The target is the peroxisomal Delta(3,5)-Delta(2,4)-dienoyl-CoA isomerase, represented by this sequence: RKPVIASIHGACIGGGVDIVTACDVRYCTAEAYFSVKEVNLGIAADLGTLQRLPAIVGYGRAAELALTGRNFSGLEAKELGLVSKSFASKEDLDNGVTKIAEEIASKSPLAVVGTKAVLLKSRDLSVEQALDYVATWNSATLFSDDIKEAVSAHVHKRNPVFAKL

The starting design is a 67-residue minibinder: GDPENIALIVIEPDKDDPDKPLLVTIITDDDDDVSAEKVGDDWIITIQDNVLILGPADTEDMNIEQQ

In silico complex, binder last:
């Protein structure tokens, strides 16, 4: 329901990749390193990486990573699309993730929850079906206090303040 | 601090435990959607609809905590 942000420094291997691919967004340091290493241990990854990684980086990249079991850096993770941004240091990562979390937290909680719900639902639907779902979600929230606050803040050239869920 | 209505999962080196050099920290203002619980020798990490059951082999290199 609420956004889950992964912040990755150091090793993110095996079960670590299973954990972070279950999150909504991922950020790392450039020196972080990753591996879908289960093939090196003679097993198939069984905690969700094989199911989630293709939707994140595409099938071809996911297959190459999972079948080789190779290490890849935080810089390459950004290039592959596994993470949204790679930071030069742990300090830069922590500050960057905090800023991103504050940005999301400053939005309408209903809109954030709805946006995530639509994104997740859309993975299993056609564009047309997903747009019908969006319309239903929006009709349920159209006259919310959050919409009124967003309009008022815009008209008065201020940052909006939304109620917590 | 903890941004409200956001869950963080932090993966970083565990400087306090050289036998398990990785620390996975779950930071959330409530545990309805995101949590970690030790059950026997296993860790159960819930990330919304994803329930990950990590046995001893999965956690050999990591410590898990929730704040």
């Amino acid at each position: 329901r609420k956004p889950v942000i992964a912040s990755i420094h150091g090793a993110c291997i095996g079960g670590g990749v299973d954990i972070v691919t279950a999150c909504d967004v991922r950020y790392c340091t450039a020196e972080a390193y990753f591996s879908v290493k289960e093939v090196n241990l003679g097993i198939a990854a069984d905690l969700g990486t094989l199911q989630r990684l293709p939707a994140i980086v595409g099938y071809g990249r996911a297959a190459e990573l999972a079948l080789t079991g190779r290490n890849f850096s935080g810089l390459e993770a950004k290039e592959l699309g596994l993470v949204s941004k790679s930071f030069a240091s742990k300090e830069d990562l922590d500050n960057g993730v905090t800023k991103i979390a504050e940005e999301i937290a400053s939005k309408s909680p209903l809109a954030v929850v709805g946006t995530k719900a639509v994104l997740l639902k859309s993975r299993d639907l056609s564009v047309e079906q997903a747009l019908d779902y969006v319309a239903t979600w929006n009709s349920a929230t159209l006259f919310s206090d959050d919409i009124k606050e967003a309009v008022s803040a815009h008209v008065h050239k201020r940052n909006p303040v939304f109620a917590k869920l | 601090g903890d941004p409200e209505n956001i869950a963080l999962i932090v993966i970083e080196p565990d400087k306090d435990d050289p036998d398990k050099p990785l620390l996975v920290t779950i930071i959330t203002d409530d545990d309805d959607d995101v949590s970690a619980e030790k059950v026997g020798d296993d860790w159960i990490i819930t990330i919304q609809d994803n329930v990950l059951i990590l046995g001893p082999a999965d956690t050999e290199d990591m410590n898990i905590e929730q704040q």

The site centres on a target strand running from Val4 to His9, with which the binder's first strand pairs through backbone hydrogen bonds. Binder side chains reach from this sheet to two helical surfaces of the target, one around Ile19 and Ala22, the other around Ala101 and Ile104. Target lysines 2, 90, 116 and 164 supply polar contacts.

All structures here are computed, and every effect on binding is a prediction drawn from those modelled interfaces, not a measurement. Each round is compared with the parent sequence, meaning the best design up to that point.

## Round 1: Q48T

Replacing the binder's loop residue Gln48 with threonine is predicted to diminish binding sharply. Glutamine hydrogen-bonds to target Lys116 and to the backbone of target Lys2. The variant cannot be placed reliably on the target, so it is unclear whether these bonds account for the loss. The parent sequence is retained.

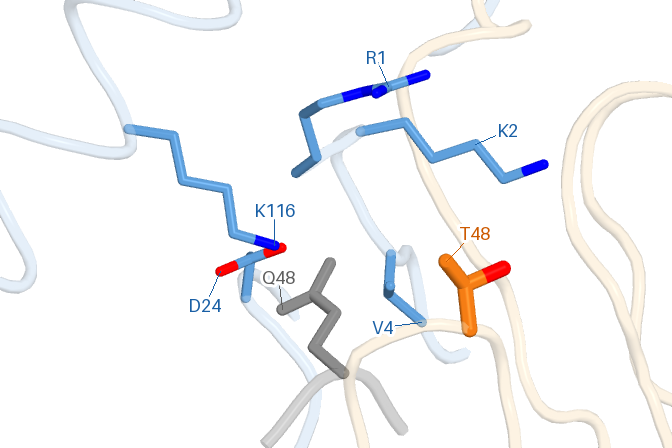
Q48T laid onto the parent's pose, with the old side chain in gray, the new one in orange, and target residues including Lys2 and Lys116 in blue. Dashes in these pictures mark polar contacts in a single prediction; the discussion ignores those that don't recur across predictions.

## Round 2: I6M

I6M, just before the binder's first strand, is expected to reduce affinity greatly and is discarded. Isoleucine lies against target Pro3, Ile5 and Ile104, whereas methionine meets only the helix, at Ala101, Ile104 and Ala105. Giving up Ile5 may loosen this end of the paired strands.

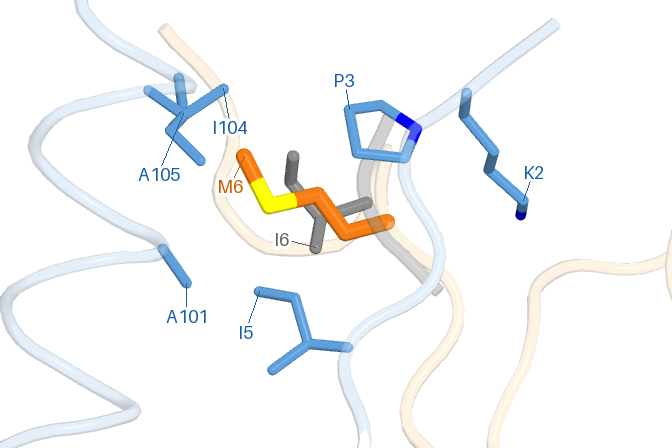
I6M among target Pro3, Ile5, Ala101, Ile104 and Ala105.

## Round 3: I47N

The predicted effect of I47N, in the binder's fourth strand, is strongly negative. Isoleucine covers a nonpolar patch formed by target Val4, Ile19 and Ala22. No dependable complex emerges with asparagine, plausibly because its amide would shed water there without finding good hydrogen-bond partners. Isoleucine stays.

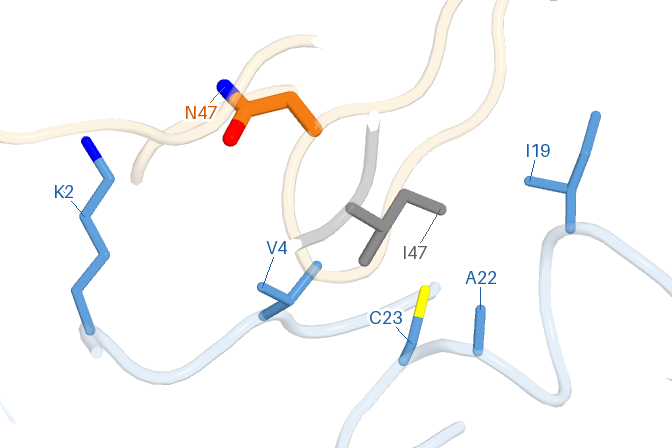
I47N superposed on the parent's pose, beside target Val4, Ile19 and Ala22.

## Round 4: A7G

A7G, in the binder's first strand, is predicted to diminish binding severely and is not kept. Glycine preserves the backbone hydrogen bonds to target Pro3 and Ile5 but lacks the methyl group that rests on target Lys2 and Val4. Lost packing and a more flexible strand probably both contribute.

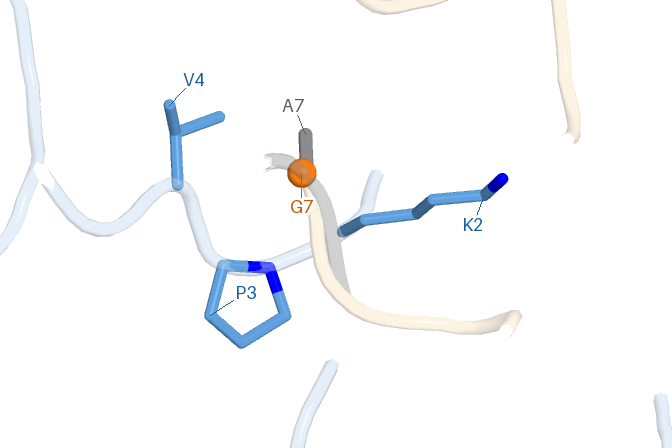
A7G next to target Lys2, Pro3 and Val4.

## Round 5: L54F

L54F, in the binder's fifth strand, is expected to reduce affinity. Leucine only grazes target Ile19 and Leu47, while phenylalanine presses against both and reaches Gly15. Elsewhere, however, binder Glu12 loses its salt bridge to target Lys90, and binder Asp30 its hydrogen bond to target Lys2. Accommodating the ring may shift the binder, and the replacement is dropped.

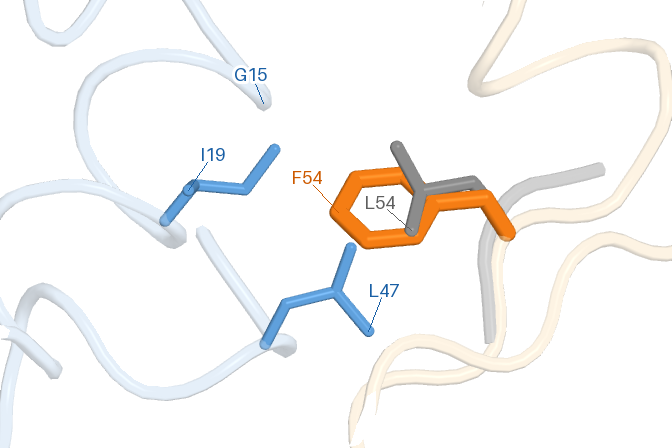
L54F facing target Gly15, Ile19 and Leu47.

## Round 6: I11Y

For I11Y, in the binder's first strand, the predicted effect is large and negative. Isoleucine contacts target Val20 while its backbone hydrogen-bonds to target Ser7 and His9. The variant's placement is uncertain, but tyrosine may be too large to fit without disturbing this pairing. The parent sequence stands.

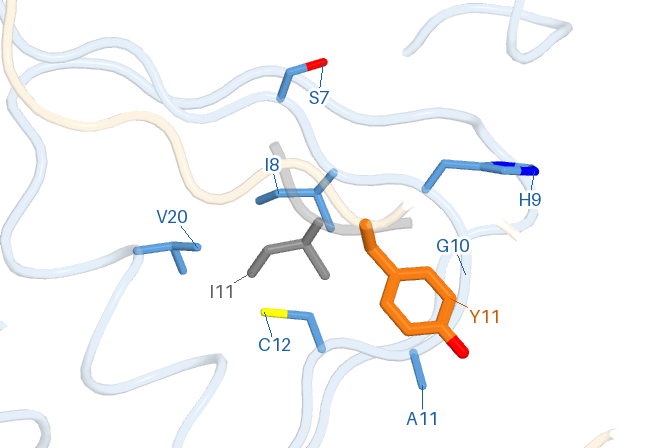
I11Y overlaid on the parent's pose, near target Ser7, His9 and Val20.

## Round 7: I6Y

I6Y is predicted to leave binding about the same and is not adopted. Tyrosine gives up target Pro3 and Ile104 for Ala101 and Ala105, but keeps Ile5. The contrast with methionine suggests that this binder loop accepts a larger residue provided it still reaches target Ile5. A new salt bridge from binder Asp61 to target Lys37 may also compensate.

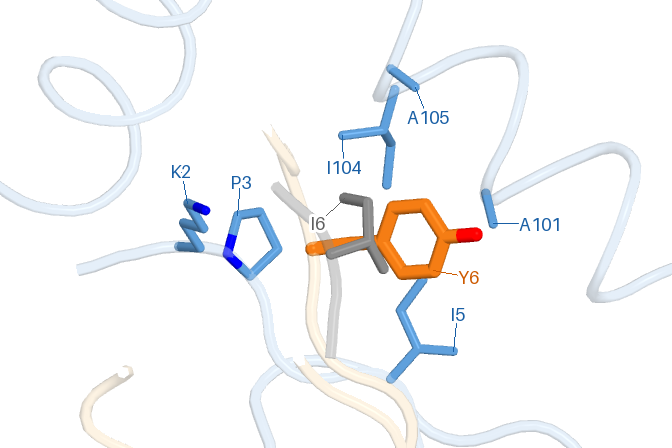
I6Y with target Pro3, Ile5, Ala101, Ile104 and Ala105.

## Round 8: L52A

Shortening a side chain in the binder's fifth strand through L52A is expected to reduce affinity. Leucine sits against target Asp18 and Ile19, whereas alanine makes no lasting contact, and nearby binder Asn50 parts from target Ala22. Alanine seems too short to reach this helix, so leucine remains.

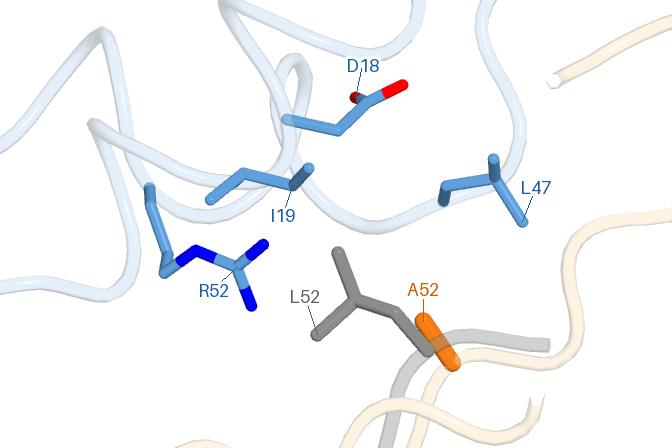
L52A opposite target Asp18, Ile19, Leu47 and Arg52.

## Round 9: I53E

I53E, also in the binder's fifth strand, is predicted to boost binding and enters the parent sequence. Both side chains merely brush target Leu47, although binder Asn50 gains packing against target Arg52. The direct contacts do not explain the improvement. A charged residue may simply suit a position that the target hardly covers.

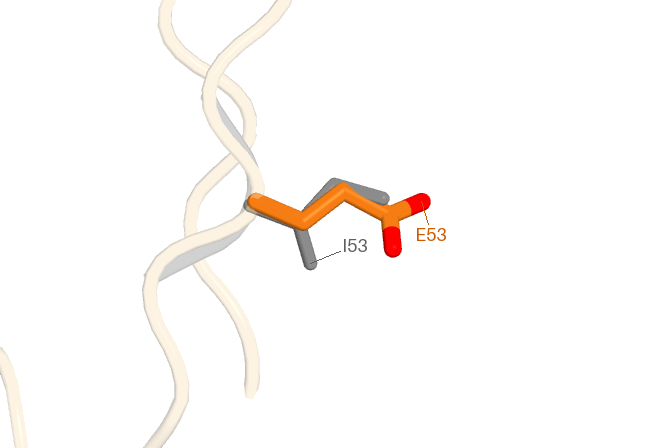
I53E, with no target residue near enough to be drawn.

## Round 10: P13L

P13L, just after the binder's first strand, has a strongly negative predicted effect and is rejected. Proline nestles against target His9 and Gly10, while the leucine variant yields no trustworthy bound arrangement. The compact, rigid ring may shape the chain where it leaves the target strand.

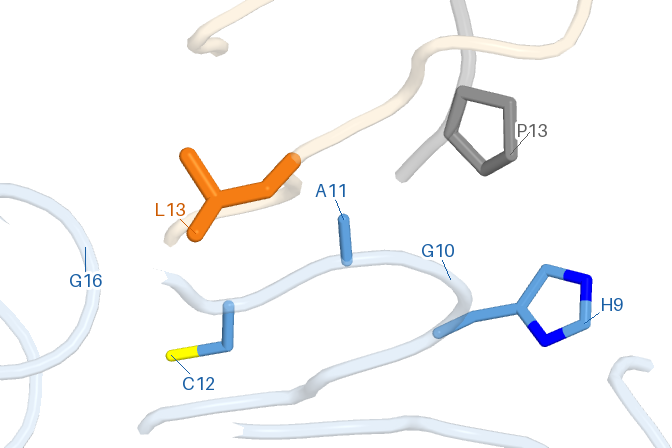
P13L placed on the parent's pose, by target His9, Gly10 and Ala11.

## Round 11: D29P

The binder loop replacement D29P is predicted to diminish binding. Aspartate forms a salt bridge with target Lys2, and proline finds no steady partner. Packing also rearranges farther away, with binder Ile11 leaving target Val20 and binder Ile45 leaving target Ile19. The cost may reflect both the lost charge and an altered loop, and aspartate is kept.

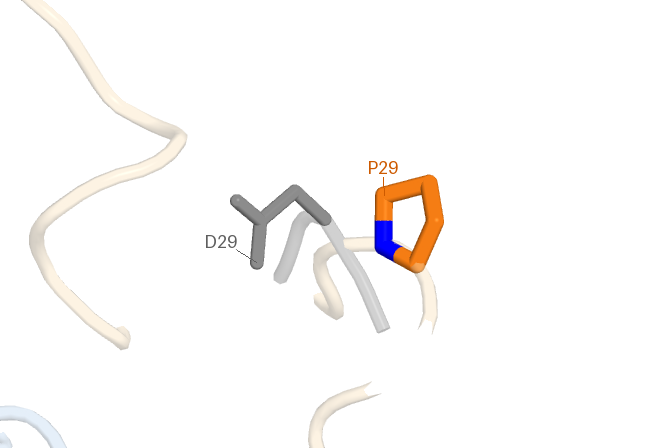
D29P with the old binder laid onto the new pose and no target residue close enough to show.

## Round 12: D33I

D33I, in a binder loop, is expected to reduce affinity and is set aside. Aspartate scarcely meets target Arg1 and Lys2, while isoleucine packs against both. However, binder Thr28 and Gln48 lose their hydrogen bonds to that lysine. Nonpolar contact appears a poor exchange for polar interactions at this positively charged end of the target.

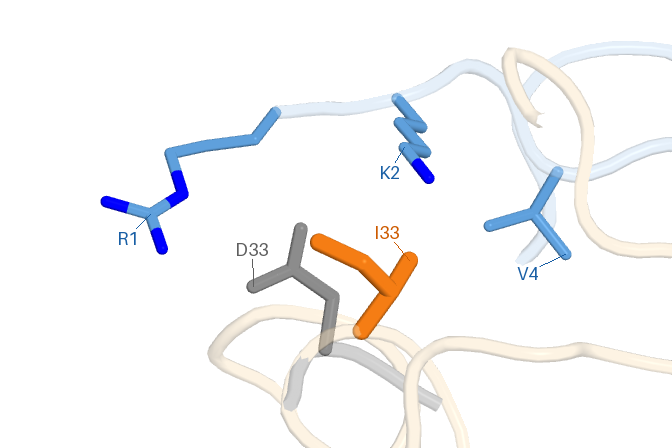
D33I alongside target Arg1, Lys2 and Val4.

## Round 13: L22Q

L22Q, in the binder's second strand, is expected to enhance affinity greatly. Leucine touches only target Ala11. Glutamine extends along Ala11, Cys12 and Ile13 and hydrogen-bonds to the Ile13 backbone, which a leucine side chain cannot do. Binder Ile11 also gains target Gly16, and binder Met62 gains target Gly15 and Ile19, suggesting that the amide helps seat the whole region. L22Q joins I53E in the parent sequence.

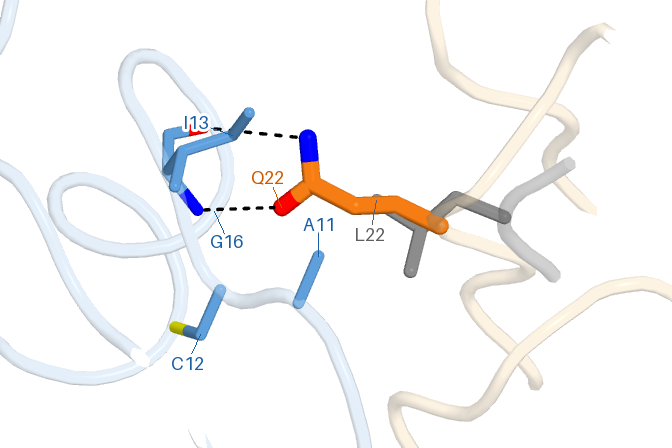
L22Q beside target Ala11, Cys12, Ile13 and Gly16.

## Round 14: L8P

L8P, midway along the binder's first strand, is predicted to diminish binding sharply and is discarded. Leucine's contact with target Ile5 disappears, and binder Ile6 withdraws from target Pro3 and Ile104. Proline lacks a backbone amide hydrogen and fits poorly in sheets, so it probably distorts the pairing strand.

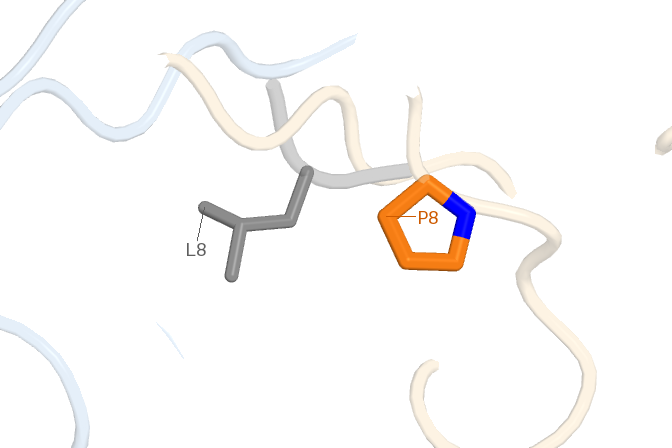
L8P with the earlier binder superposed on the new pose and no target residue within drawing range.

## Round 15: V10K

The predicted effect of V10K, in the binder's first strand, is roughly neutral. Valine makes only glancing contact with target Ser7, so there seems little to lose. Lysine puts a positive charge near target Lys90 without an evident penalty, perhaps because both side chains are flexible. The parent sequence is unchanged.

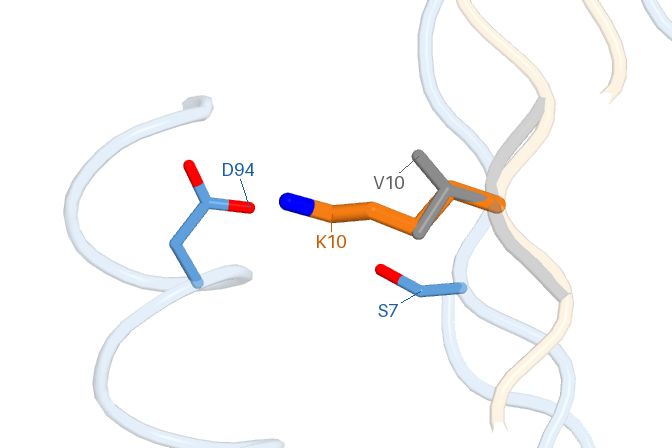
V10K near target Ser7 and Asp94.

## Round 16: D2I, N5D, V10K and Q48T

Together, D2I, N5D, V10K and Q48T are predicted to boost binding, and all four are carried forward. In the binder's opening loop, Asp2 hardly reaches target Lys164, whereas Ile2 settles on target Ala101, and neighbouring binder Pro3 gains target Glu102 and Ala105. Binder Asp5 remains as peripheral as the asparagine it replaces, and binder Lys10 again lies near target Lys90. Binder Thr48 lacks glutamine's bond to the target Lys2 backbone, but keeps a hydrogen bond to target Lys116 and packs against it.

Better coverage of the helix around target Ala101 is a plausible source of the gain, though no single replacement can be credited. Q48T is strongly unfavorable alone in round 1, so its effect appears to depend on the surrounding sequence.

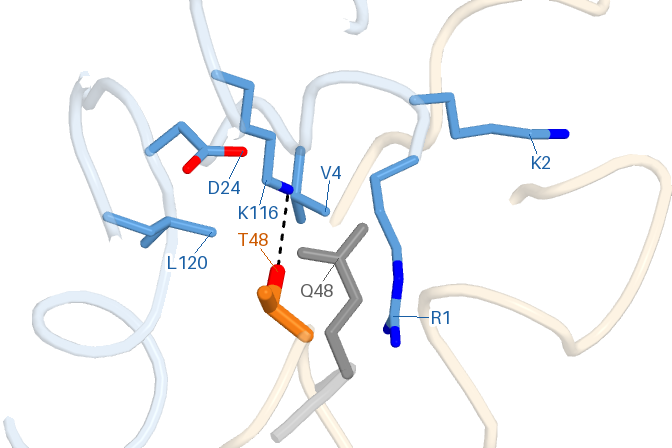
Q48T among target Lys2, Asp24, Lys116 and Leu120.

## Round 17: L54W

L54W is expected to reduce affinity and is not retained. Where the binder's leucine skims target Ile19 and Leu47, tryptophan engages both, along with Gly15 and Asp18. As with phenylalanine, the salt bridge from binder Glu12 to target Lys90 breaks, and here binder Asp33 also releases target Lys2. Both aromatic residues seem to gain local packing at the expense of polar contacts elsewhere.

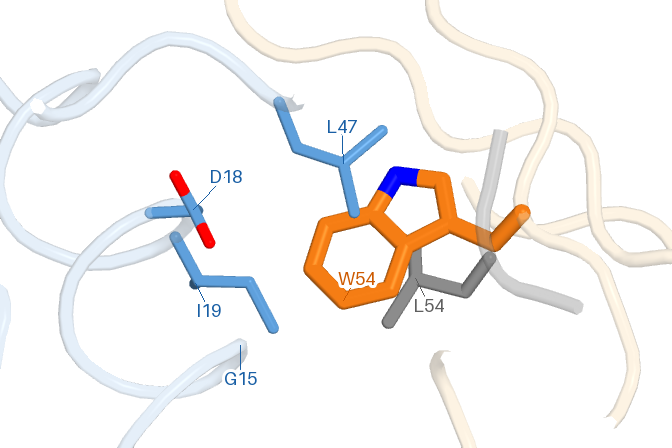
L54W against target Gly15, Asp18, Ile19 and Leu47.

## Round 18: T48D

T48D leaves predicted affinity essentially unchanged. In place of threonine's hydrogen bond and packing with target Lys116, aspartate forms a salt bridge to that lysine and a hydrogen bond to the target Arg1 backbone. It also approaches the like charge of target Asp24, while binder Ile2 and Asp33 lose contacts. These changes may cancel, and threonine stays.

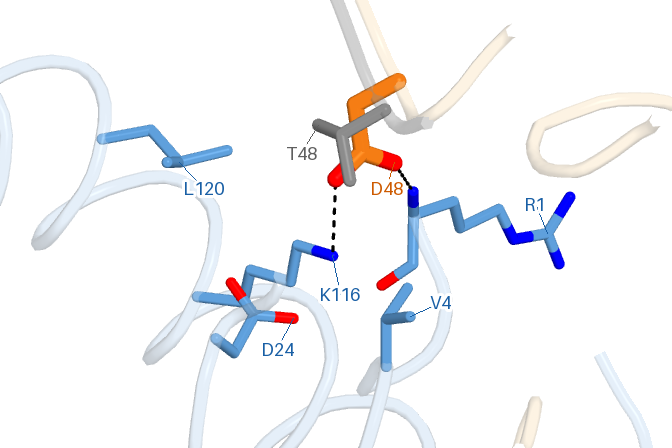
T48D surrounded by target Arg1, Asp24 and Lys116.

## The resulting design

The best design overall comes from round 16. It carries D2I, N5D, V10K, L22Q, Q48T and I53E, and is predicted to bind far better than the start.

Its sequence is: GIPEDIALIKIEPDKDDPDKPQLVTIITDDDDDVSAEKVGDDWIITITDNVLELGPADTEDMNIEQQ

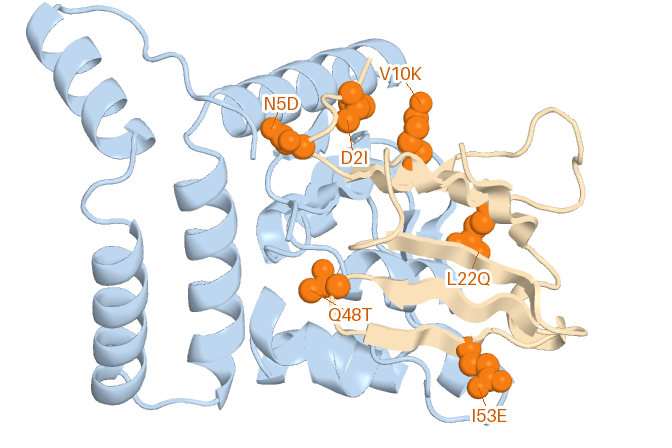
The final complex, with the target in pale blue, the binder in pale orange and side chains that differ from the start as orange spheres.

The predictions favor a binder whose first strand pairs undisturbed with the target from Pro3 to His9. On the binder, this calls for a small nonpolar side chain at Ala7, aliphatic ones at Leu8 and Ile11, and Pro13 at the strand's exit. Position 6 does best with isoleucine or tyrosine, both of which reach target Ile5. Hydrophobic binder Ile47 and Leu52 cover the surface around target Ile19, and glutamine at binder position 22, bonding to the target Ile13 backbone, gives the largest predicted gain.

Around this core, the predictions favor aspartates at binder positions 29 and 33, near target Lys2, and a polar partner for target Lys116 at position 48, with the choice depending on context. Binder position 53 prefers glutamate to isoleucine, while position 10 accepts valine or lysine. They disfavor glycine or proline within the pairing strand, aromatic bulk at positions 11 and 54, a polar residue at 47, a short one at 52, and the removal of negative charge beside target Lys2.